The target is an acylphosphatase from Chlorobium sp., a small enzyme that hydrolyzes acyl phosphates.

Target sequence: MTKRVRLHVSGLVQGVGFRKLIERVACGHSLDGWVRNQPDGRVEIEAQVPAKDVEELLKKAGCGSSMSQVTEIKITDLLPDEKQKGLTIRF

The site comprises a helix bearing Glu55, Leu58, Lys59, Gly62 and Cys63, a serine-rich loop from Gly64 to Gln69, and a strand from Val70 to Asp77. The binder is a 123-residue nanobody, numbered sequentially along its chain.

Starting nanobody: QVQLVESGGGLAKPGGSLRLSCVATGTGFKILSAGWYRQAPGKDRELVAEITEDGSTKYADSVKGRFTISRDDAKNAVYLQMSDLKSEDTAVYYCNIKPRFPTPRGPIRLSYWGQGTRVTVSS

Predicted complex (target, then binder):
């Protein structure tokens, strides 16, 4: 079963290699979607993954990169989108 | 993995009642806090009611005495009993659930939000 989620990641998460961490997770888990910085300092992630992989995505994102400090992740379920392929970094 | 199912919204007349339900499905998680928020068109989302792990509650001034939040931990459910509804209660109501989530670098707060359920109060 495929799940699509929107994540908003709060904390010290911009300029610390966090988007690159998410890109590496995507390569290892067949994650489709995108990641981008938000003007308010958060990182926004849209991810489409097998349902069994959602918890690992949350663990990896919550742990963060070595220079990051994640304080909260807001999670919203979305309807799956068959058009999404691979993960991109958006600006 | 957690899924939120919101229900109980709809159309009501002034002075009427509705009961909103939010059920979180999934294994192995414990709700630290939960709440209901609402957003009227063109306005910011505002807190309506919150309930913490110990059962303490907090209400917006505009709903005190009319709305009651409760939780049923056995069902992983949060409820909002709305009584004496007024036209200004018209909004989309969102459930928010915040479980504790462990990571190798310590626990973080997750914040799950429902898709919203519409409440319309009209005379």
């Amino acid at each position: 079963m495929t799940k699509r989620v929107r994540l908003h990641v709060s904390g010290l998460v911009q300029g610390v290699g966090f988007r690159k961490l998410i890109e590496r997770v995507a390569c290892g888990h067949s994650l489709d979607g995108w990641v981008r910085n938000q003007p308010d300092g958060r990182v926004e992630i849209e991810a489409q993954v097998p349902a069994k992989d959602v918890e690992e995505l949350l663990k990896k994102a919550g742990c963060g990169s070595s220079m990051s400090q994640v304080t909260e992740i807001k999670i919203t379920d979305l309807l799956p989108d068959e058009k999404q392929k691979g993960l991109t970094i958006r600006f | 993995q957690v899924q939120l199912v919101e229900s109980g919204g709809g159309l009501a007349k002034p002075g009427g009642s509705l009961r909103l339900s939010c059920v979180a499905t999934g294994t192995g998680f414990k709700i630290l806090s939960a709440g209901w928020y609402r957003q009227a068109p063109g306005k910011d989302r505002e807190l309506v009611a919150e309930i913490t792990e110990d059962g303490s509650t907090k209400y917006a001034d505009s709903v005190k005495g009319r709305f009651t939040i409760s939780r049923d931990d056995a069902k992983n459910a949060v409820y909002l009993q709305m009584s004496d509804l007024k036209s200004e209660d018209t909004a989309v109501y969102y459930c928010n659930i915040k479980p504790r989530f462990p990571t190798p670098r310590g626990p973080i707060r997750l914040s799950y939000w429902g898709q919203g359920t519409r409440v319309t109060v009209s005379s």

At the start, the nanobody's CDR3 loop touches the target's helix and loop, then pairs with its strand through backbone hydrogen bonds. Every structure and outcome here is computed, and nothing has been measured. Each candidate carries one or two mutations in the nanobody and is compared with the parent, the best design up to that point.

## Candidate 1

CDR3's Phe101 rests against Glu55, Leu58 and Lys59 of the target helix. What follows from mutating phenylalanine 101 to glutamine?

Prediction: The candidate scores below the parent and has no reliable pose. Leu58 and the carbon stems of its charged neighbors probably suit a nonpolar partner better than an amide.

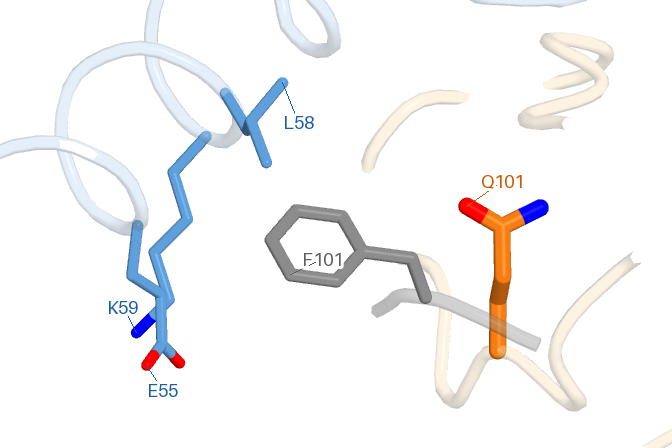
Phenylalanine 101 to glutamine, overlaid on the parent's pose near Glu55, Leu58 and Lys59, with the old side chain gray, the new one orange and target residues blue. Throughout, dashed lines are the polar contacts of just the one model drawn; some don't hold up in repeat predictions, and the text doesn't count them.

## Candidate 2

Arg105 in CDR3 lies against the target's Cys63 and hydrogen-bonds to the backbone of Cys63 and Ser65. How does arginine 105 to glutamate fare?

Prediction: Predicted affinity decreases, and the placement becomes uncertain. Arginine can donate hydrogen bonds to backbone carbonyls, whereas a carboxylate would likely repel them.

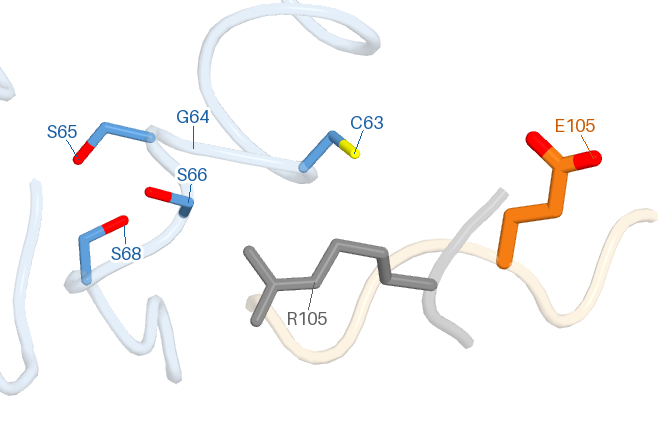
Arginine 105 to glutamate, overlaid on the parent's pose beside target residues Cys63 to Ser66 and Ser68.

## Candidate 3

What if the same residue, with its bonds to the target's Cys63 and Ser65, goes from arginine 105 to asparagine?

Prediction: This candidate is expected to bind more weakly, and no dependable pose emerges. Asparagine can donate hydrogen bonds, but it is uncharged and probably too short to reach the loop.

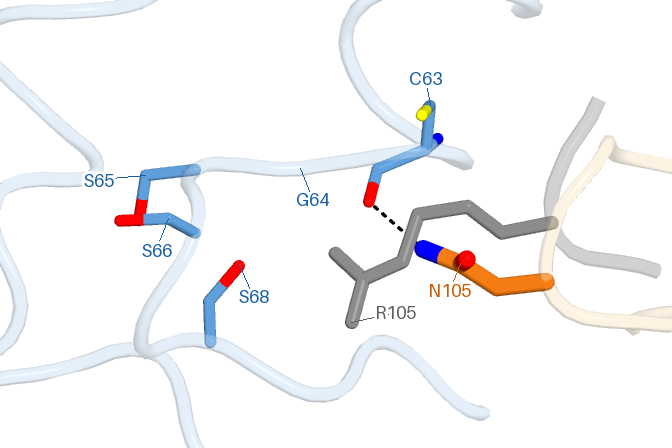
Arginine 105 to asparagine, with target residues Cys63 to Ser66 and Ser68.

## Candidate 4

CDR3's Ser111 pairs its backbone with the target's Ile73 and Ile75 and touches Lys74. What does serine 111 to arginine do?

Prediction: The mutation is predicted to be damaging, leaving the binding mode unresolved. A long, positive side chain beside Lys74 may crowd or repel it and disturb the pairing.

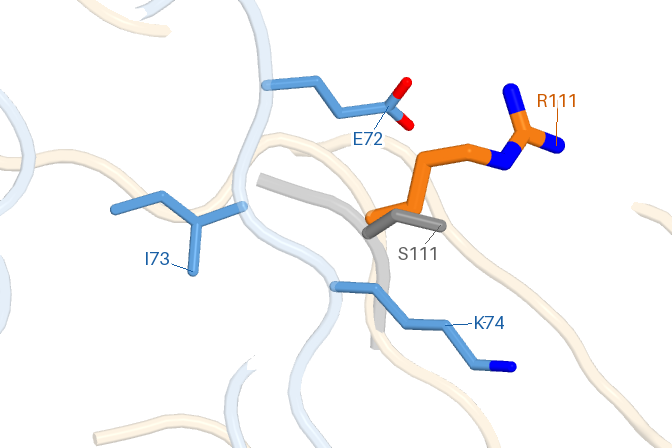
Serine 111 to arginine, overlaid on the parent's pose near the target's Glu72, Ile73 and Lys74.

## Candidate 5

Leu110 in CDR3 nestles against Ile73 and Ile75 on the target strand. What is the effect of leucine 110 to asparagine?

Prediction: It scores below the parent, with no convincing pose. The two isoleucines form a greasy patch, where an amide would likely give up water without finding hydrogen-bond partners.

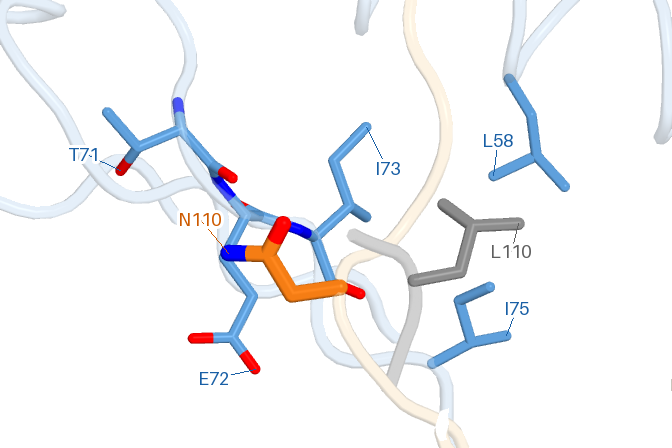
Leucine 110 to asparagine, overlaid on the parent's pose near the target's Leu58, Thr71, Glu72, Ile73 and Ile75.

## Candidate 6

In CDR3, Arg105 bonds to the target loop and Tyr112 leans on the target's Ile75. What happens with arginine 105 to tyrosine plus tyrosine 112 to threonine?

Prediction: Predicted affinity decreases and the complex is poorly defined. Losing arginine could be enough, given the earlier candidates, but threonine's share cannot be separated.

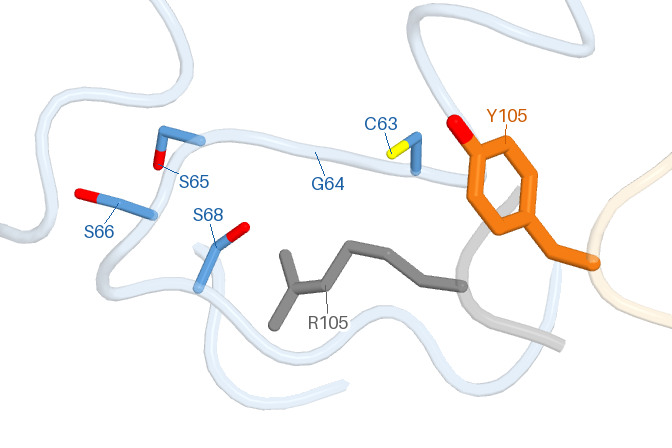
Arginine 105 to tyrosine, overlaid on the parent's pose beside target residues Cys63 to Ser66 and Ser68.

## Candidate 7

The nanobody's Tyr112 touches only Ile75 of the target. How does tyrosine 112 to phenylalanine compare?

Prediction: The mutation is predicted to be tolerated, scoring about level with the parent, which is retained. Phe112 still meets Ile75, suggesting that the hydroxyl contributes little in this design.

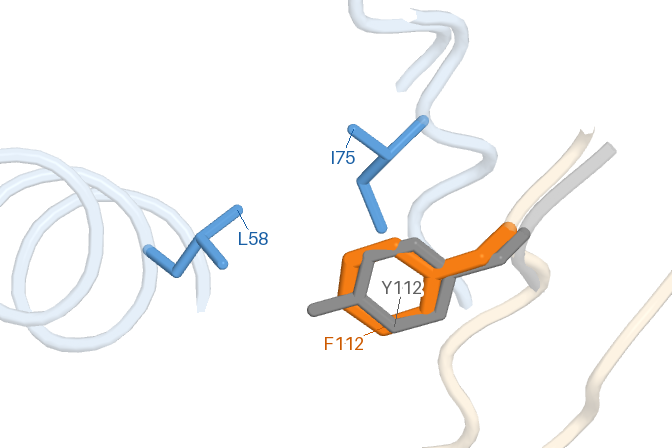
Tyrosine 112 to phenylalanine, with the target's Leu58 and Ile75.

## Candidate 8

Gly28 in CDR1 has no consistent contact with the target. What comes of glycine 28 to tyrosine?

Prediction: The candidate scores far above the parent and takes its place. Tyr28 makes no lasting contact either, but CDR3 gains several: Thr103 with the target's Cys63, Leu110 with Leu58, and a hydrogen bond from Tyr112 to Asp77. Replacing flexible glycine may steady the loops, though the contacts do not establish why.

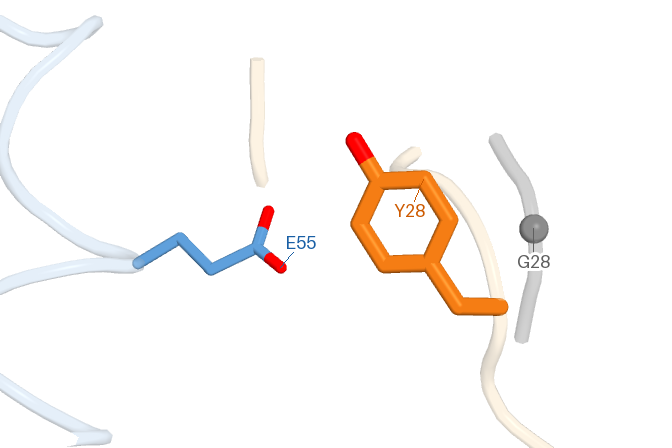
Glycine 28 to tyrosine, with the target's Glu55.

## Candidate 9

Lys98 in CDR3 only grazes the target's Glu72. What does lysine 98 to tyrosine bring?

Prediction: Weaker binding is predicted. Tyr98 finds no stable contact, while the nanobody's Phe101 loses the target's Glu55, and Thr103 and Pro104 lose Cys63. Lysine may offer a useful attraction to Glu72, or the ring may shift CDR3.

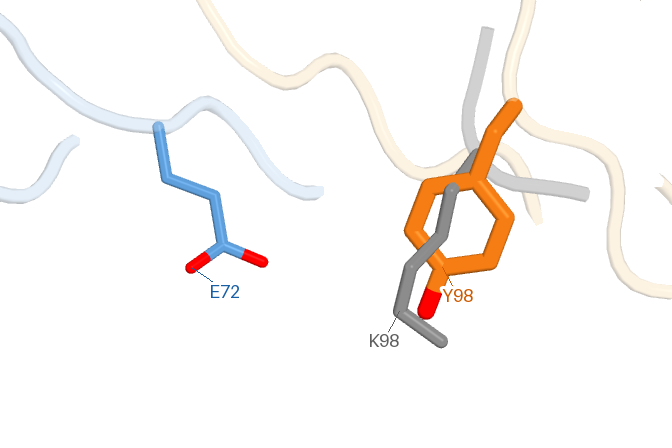
Lysine 98 to tyrosine, with the target's Glu72.

## Candidate 10

The nanobody's Phe101 covers the target's Glu55, Leu58 and Lys59. How does phenylalanine 101 to methionine fare?

Prediction: Predicted affinity is essentially unchanged, and the parent stays. Met101 keeps Leu58 and Lys59 but not Glu55. Elsewhere, the nanobody's Thr27 gains Glu55, Ile108 gains Gly62, and Leu110 loses Leu58. Set beside glutamine, this suggests that nonpolar bulk matters more than aromaticity.

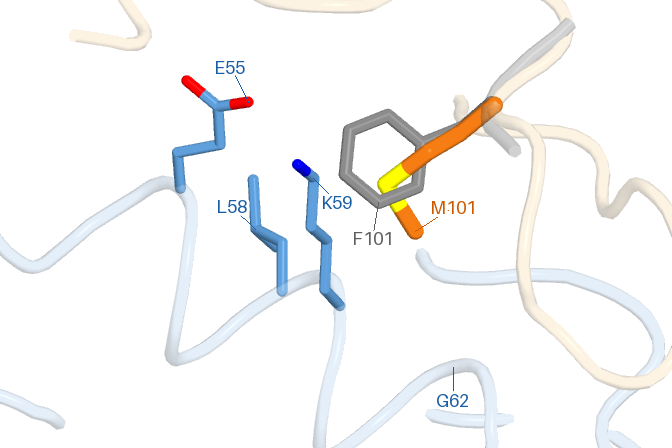
Phenylalanine 101 to methionine, with the target's Glu55, Leu58, Lys59 and Gly62.

## Candidate 11

The parent's Leu110 contacts the target's Leu58 and Ile73, while Ser111 touches Glu72 and Lys74 and pairs with the strand. What about leucine 110 to tyrosine together with serine 111 to arginine?

Prediction: The pair scores far below the parent and yields no trustworthy pose. Arg111 was already unfavorable alone in the starting design. Tyrosine may be too bulky, but its effect is not isolated.

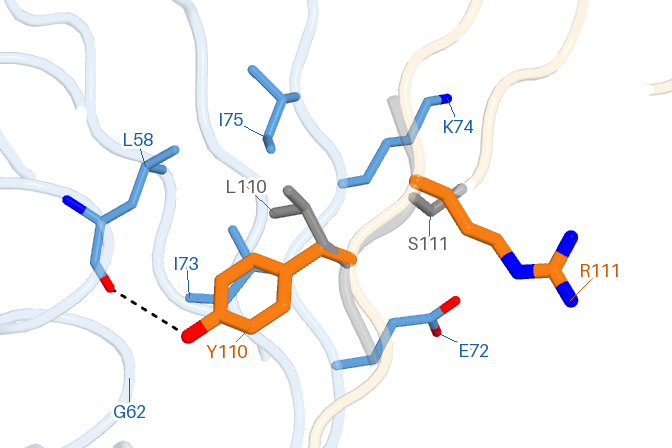
Leucine 110 to tyrosine and serine 111 to arginine, with the target's Leu58, Gly62 and Glu72 to Ile75.

## Candidate 12

CDR3's Thr103 sits against Gly62 and Cys63 at the end of the target helix. What is expected of threonine 103 to alanine?

Prediction: Predicted affinity decreases sharply, with no settled pose. Glycine leaves a shallow hollow that branched threonine may fill better than alanine. Threonine could also help shape CDR3.

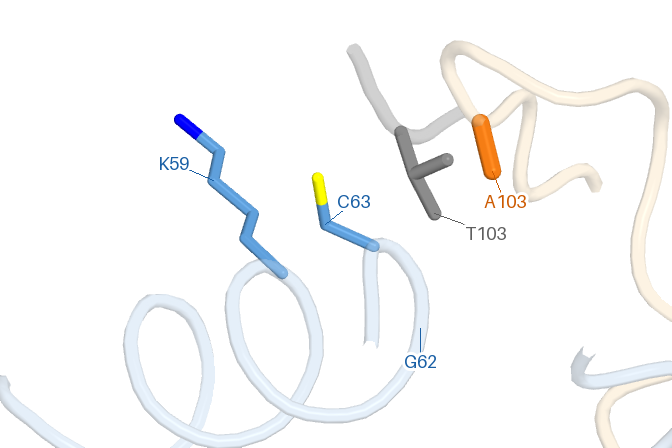
Threonine 103 to alanine, with the target's Lys59, Gly62 and Cys63.

## Candidate 13

The parent's Tyr28 lacks a regular target contact, and Phe101 lies on the target's Glu55, Leu58 and Lys59. What results from tyrosine 28 to alanine with phenylalanine 101 to aspartate?

Prediction: The combination is predicted to be severely damaging, and its placement is unreliable. It removes a beneficial tyrosine and puts a negative charge near Leu58 and Glu55, so either mutation could be responsible.

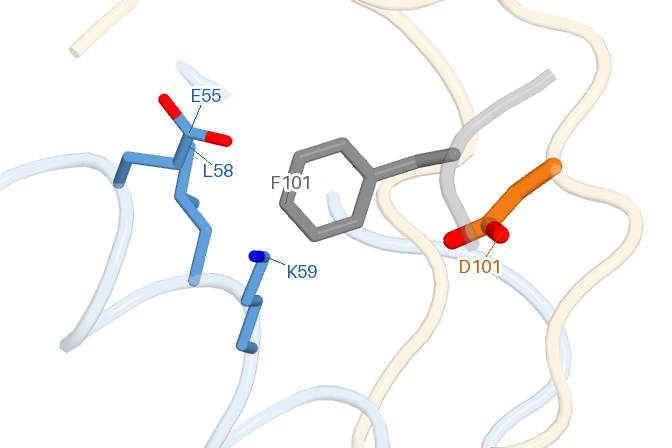
Phenylalanine 101 to aspartate, overlaid on the parent's pose near the target's Glu55, Leu58 and Lys59.

## Candidate 14

The nanobody's Ser111 lies by the target's Glu72 and Lys74, its backbone bonded to Ile73 and Ile75. What does serine 111 to proline do?

Prediction: The candidate is predicted to bind much more weakly, without a credible pose. Proline has no backbone NH to donate and fits poorly within paired strands, so it probably breaks the pairing.

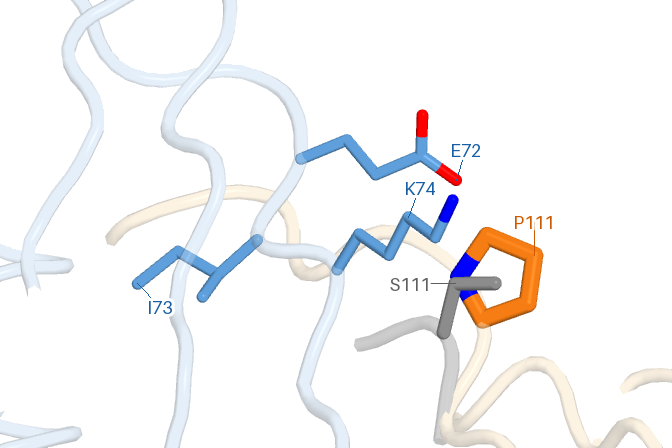
Serine 111 to proline, overlaid on the parent's pose near the target's Glu72, Ile73 and Lys74.

## Candidate 15

Thr27 in CDR1 brushes the target's Glu55, and Pro104 in CDR3 rests on its Cys63. How do threonine 27 to asparagine and proline 104 to glutamate fare together?

Prediction: Predicted affinity increases, and both mutations pass into the new parent. Asn27 has no persistent contact and Glu104 only skims Cys63. The nanobody's Lys98 gains a salt bridge to Glu72, while Leu110 loses Leu58 and Tyr112 loses Asp77. The salt bridge may help, but neither mutation can be credited alone.

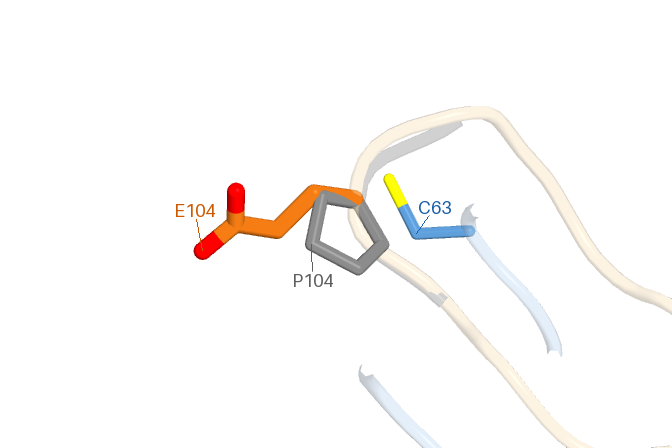
Proline 104 to glutamate, with the target's Cys63.

## Candidate 16

The parent's Arg105 touches the target's Cys63 and hydrogen-bonds to the backbone of Cys63, Ser65 and Ser68. What follows from arginine 105 to methionine?

Prediction: It scores far below the parent, and the pose is left in doubt. Methionine keeps much of the length but donates no side-chain hydrogen bonds. With the other replacements, this points to a need for both reach and the guanidinium tip.

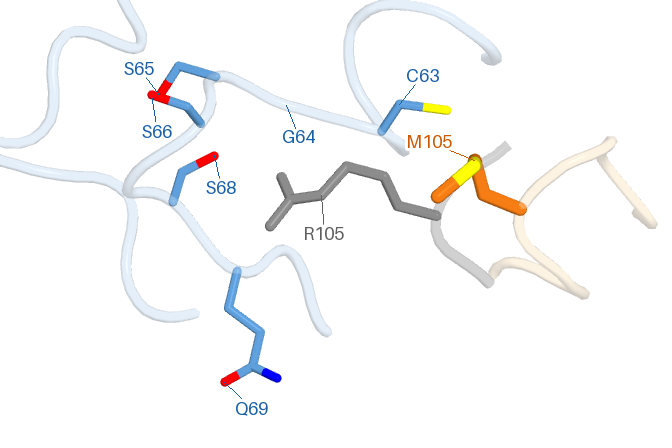
Arginine 105 to methionine, with target residues Cys63 to Ser66, Ser68 and Gln69.

## Candidate 17

Phe29 in CDR1 holds no sustained contact with the target. What is the effect of phenylalanine 29 to tyrosine?

Prediction: The mutation is predicted to be advantageous and is kept. Tyr29 hydrogen-bonds to the target's Glu55, so the added hydroxyl likely explains the gain.

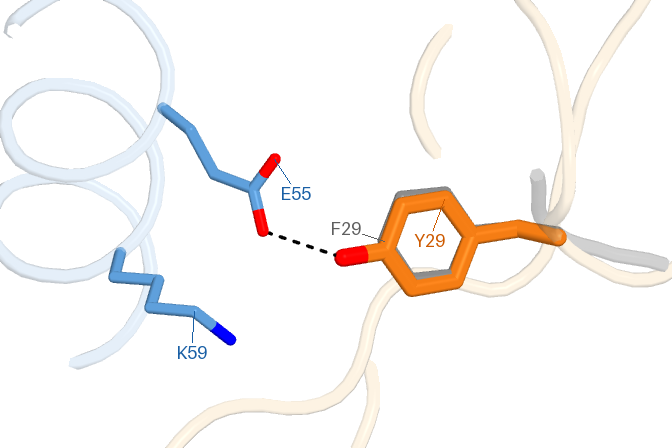
Phenylalanine 29 to tyrosine, with the target's Glu55 and Lys59.

## What the predictions favor

Candidate 17 is the best design, scoring far above the start with a confidently modelled interface. It carries threonine 27 to asparagine, glycine 28 to tyrosine, phenylalanine 29 to tyrosine and proline 104 to glutamate.

Final nanobody: QVQLVESGGGLAKPGGSLRLSCVATGNYYKILSAGWYRQAPGKDRELVAEITEDGSTKYADSVKGRFTISRDDAKNAVYLQMSDLKSEDTAVYYCNIKPRFPTERGPIRLSYWGQGTRVTVSS

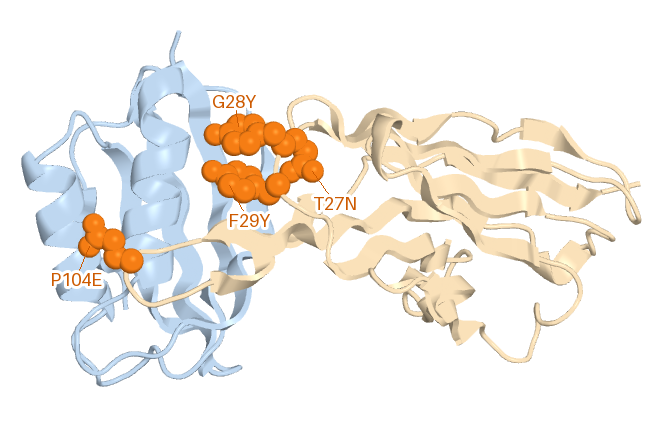
The final complex, with the target pale blue, the nanobody pale orange and side chains that differ from the start as orange spheres.

Along the target helix, the predictions favor a large nonpolar side chain at nanobody position 101, phenylalanine or methionine, over Leu58 and Lys59, and threonine at 103 against Gly62 and Cys63. Tyrosines are favored at 28 and 29, and both hydrogen-bond to the target's Glu55 in the final model. The target loop calls for arginine at 105, which ends up bonded to the backbone of Cys63, Ser65, Ser66 and Ser68.

Along the target strand, the favored arrangement keeps backbone pairing through the nanobody's Arg109 and Ser111, with Ile108, Leu110 and an aromatic ring at 112 covering the target's Val70, Ile73 and Ile75. The nanobody's Lys98 and Arg109 form salt bridges to Glu72.

The predictions weigh against polar side chains at 101 or 110, alanine at 103, tyrosine at 98, arginine or proline at 111, and every replacement tried for Arg105.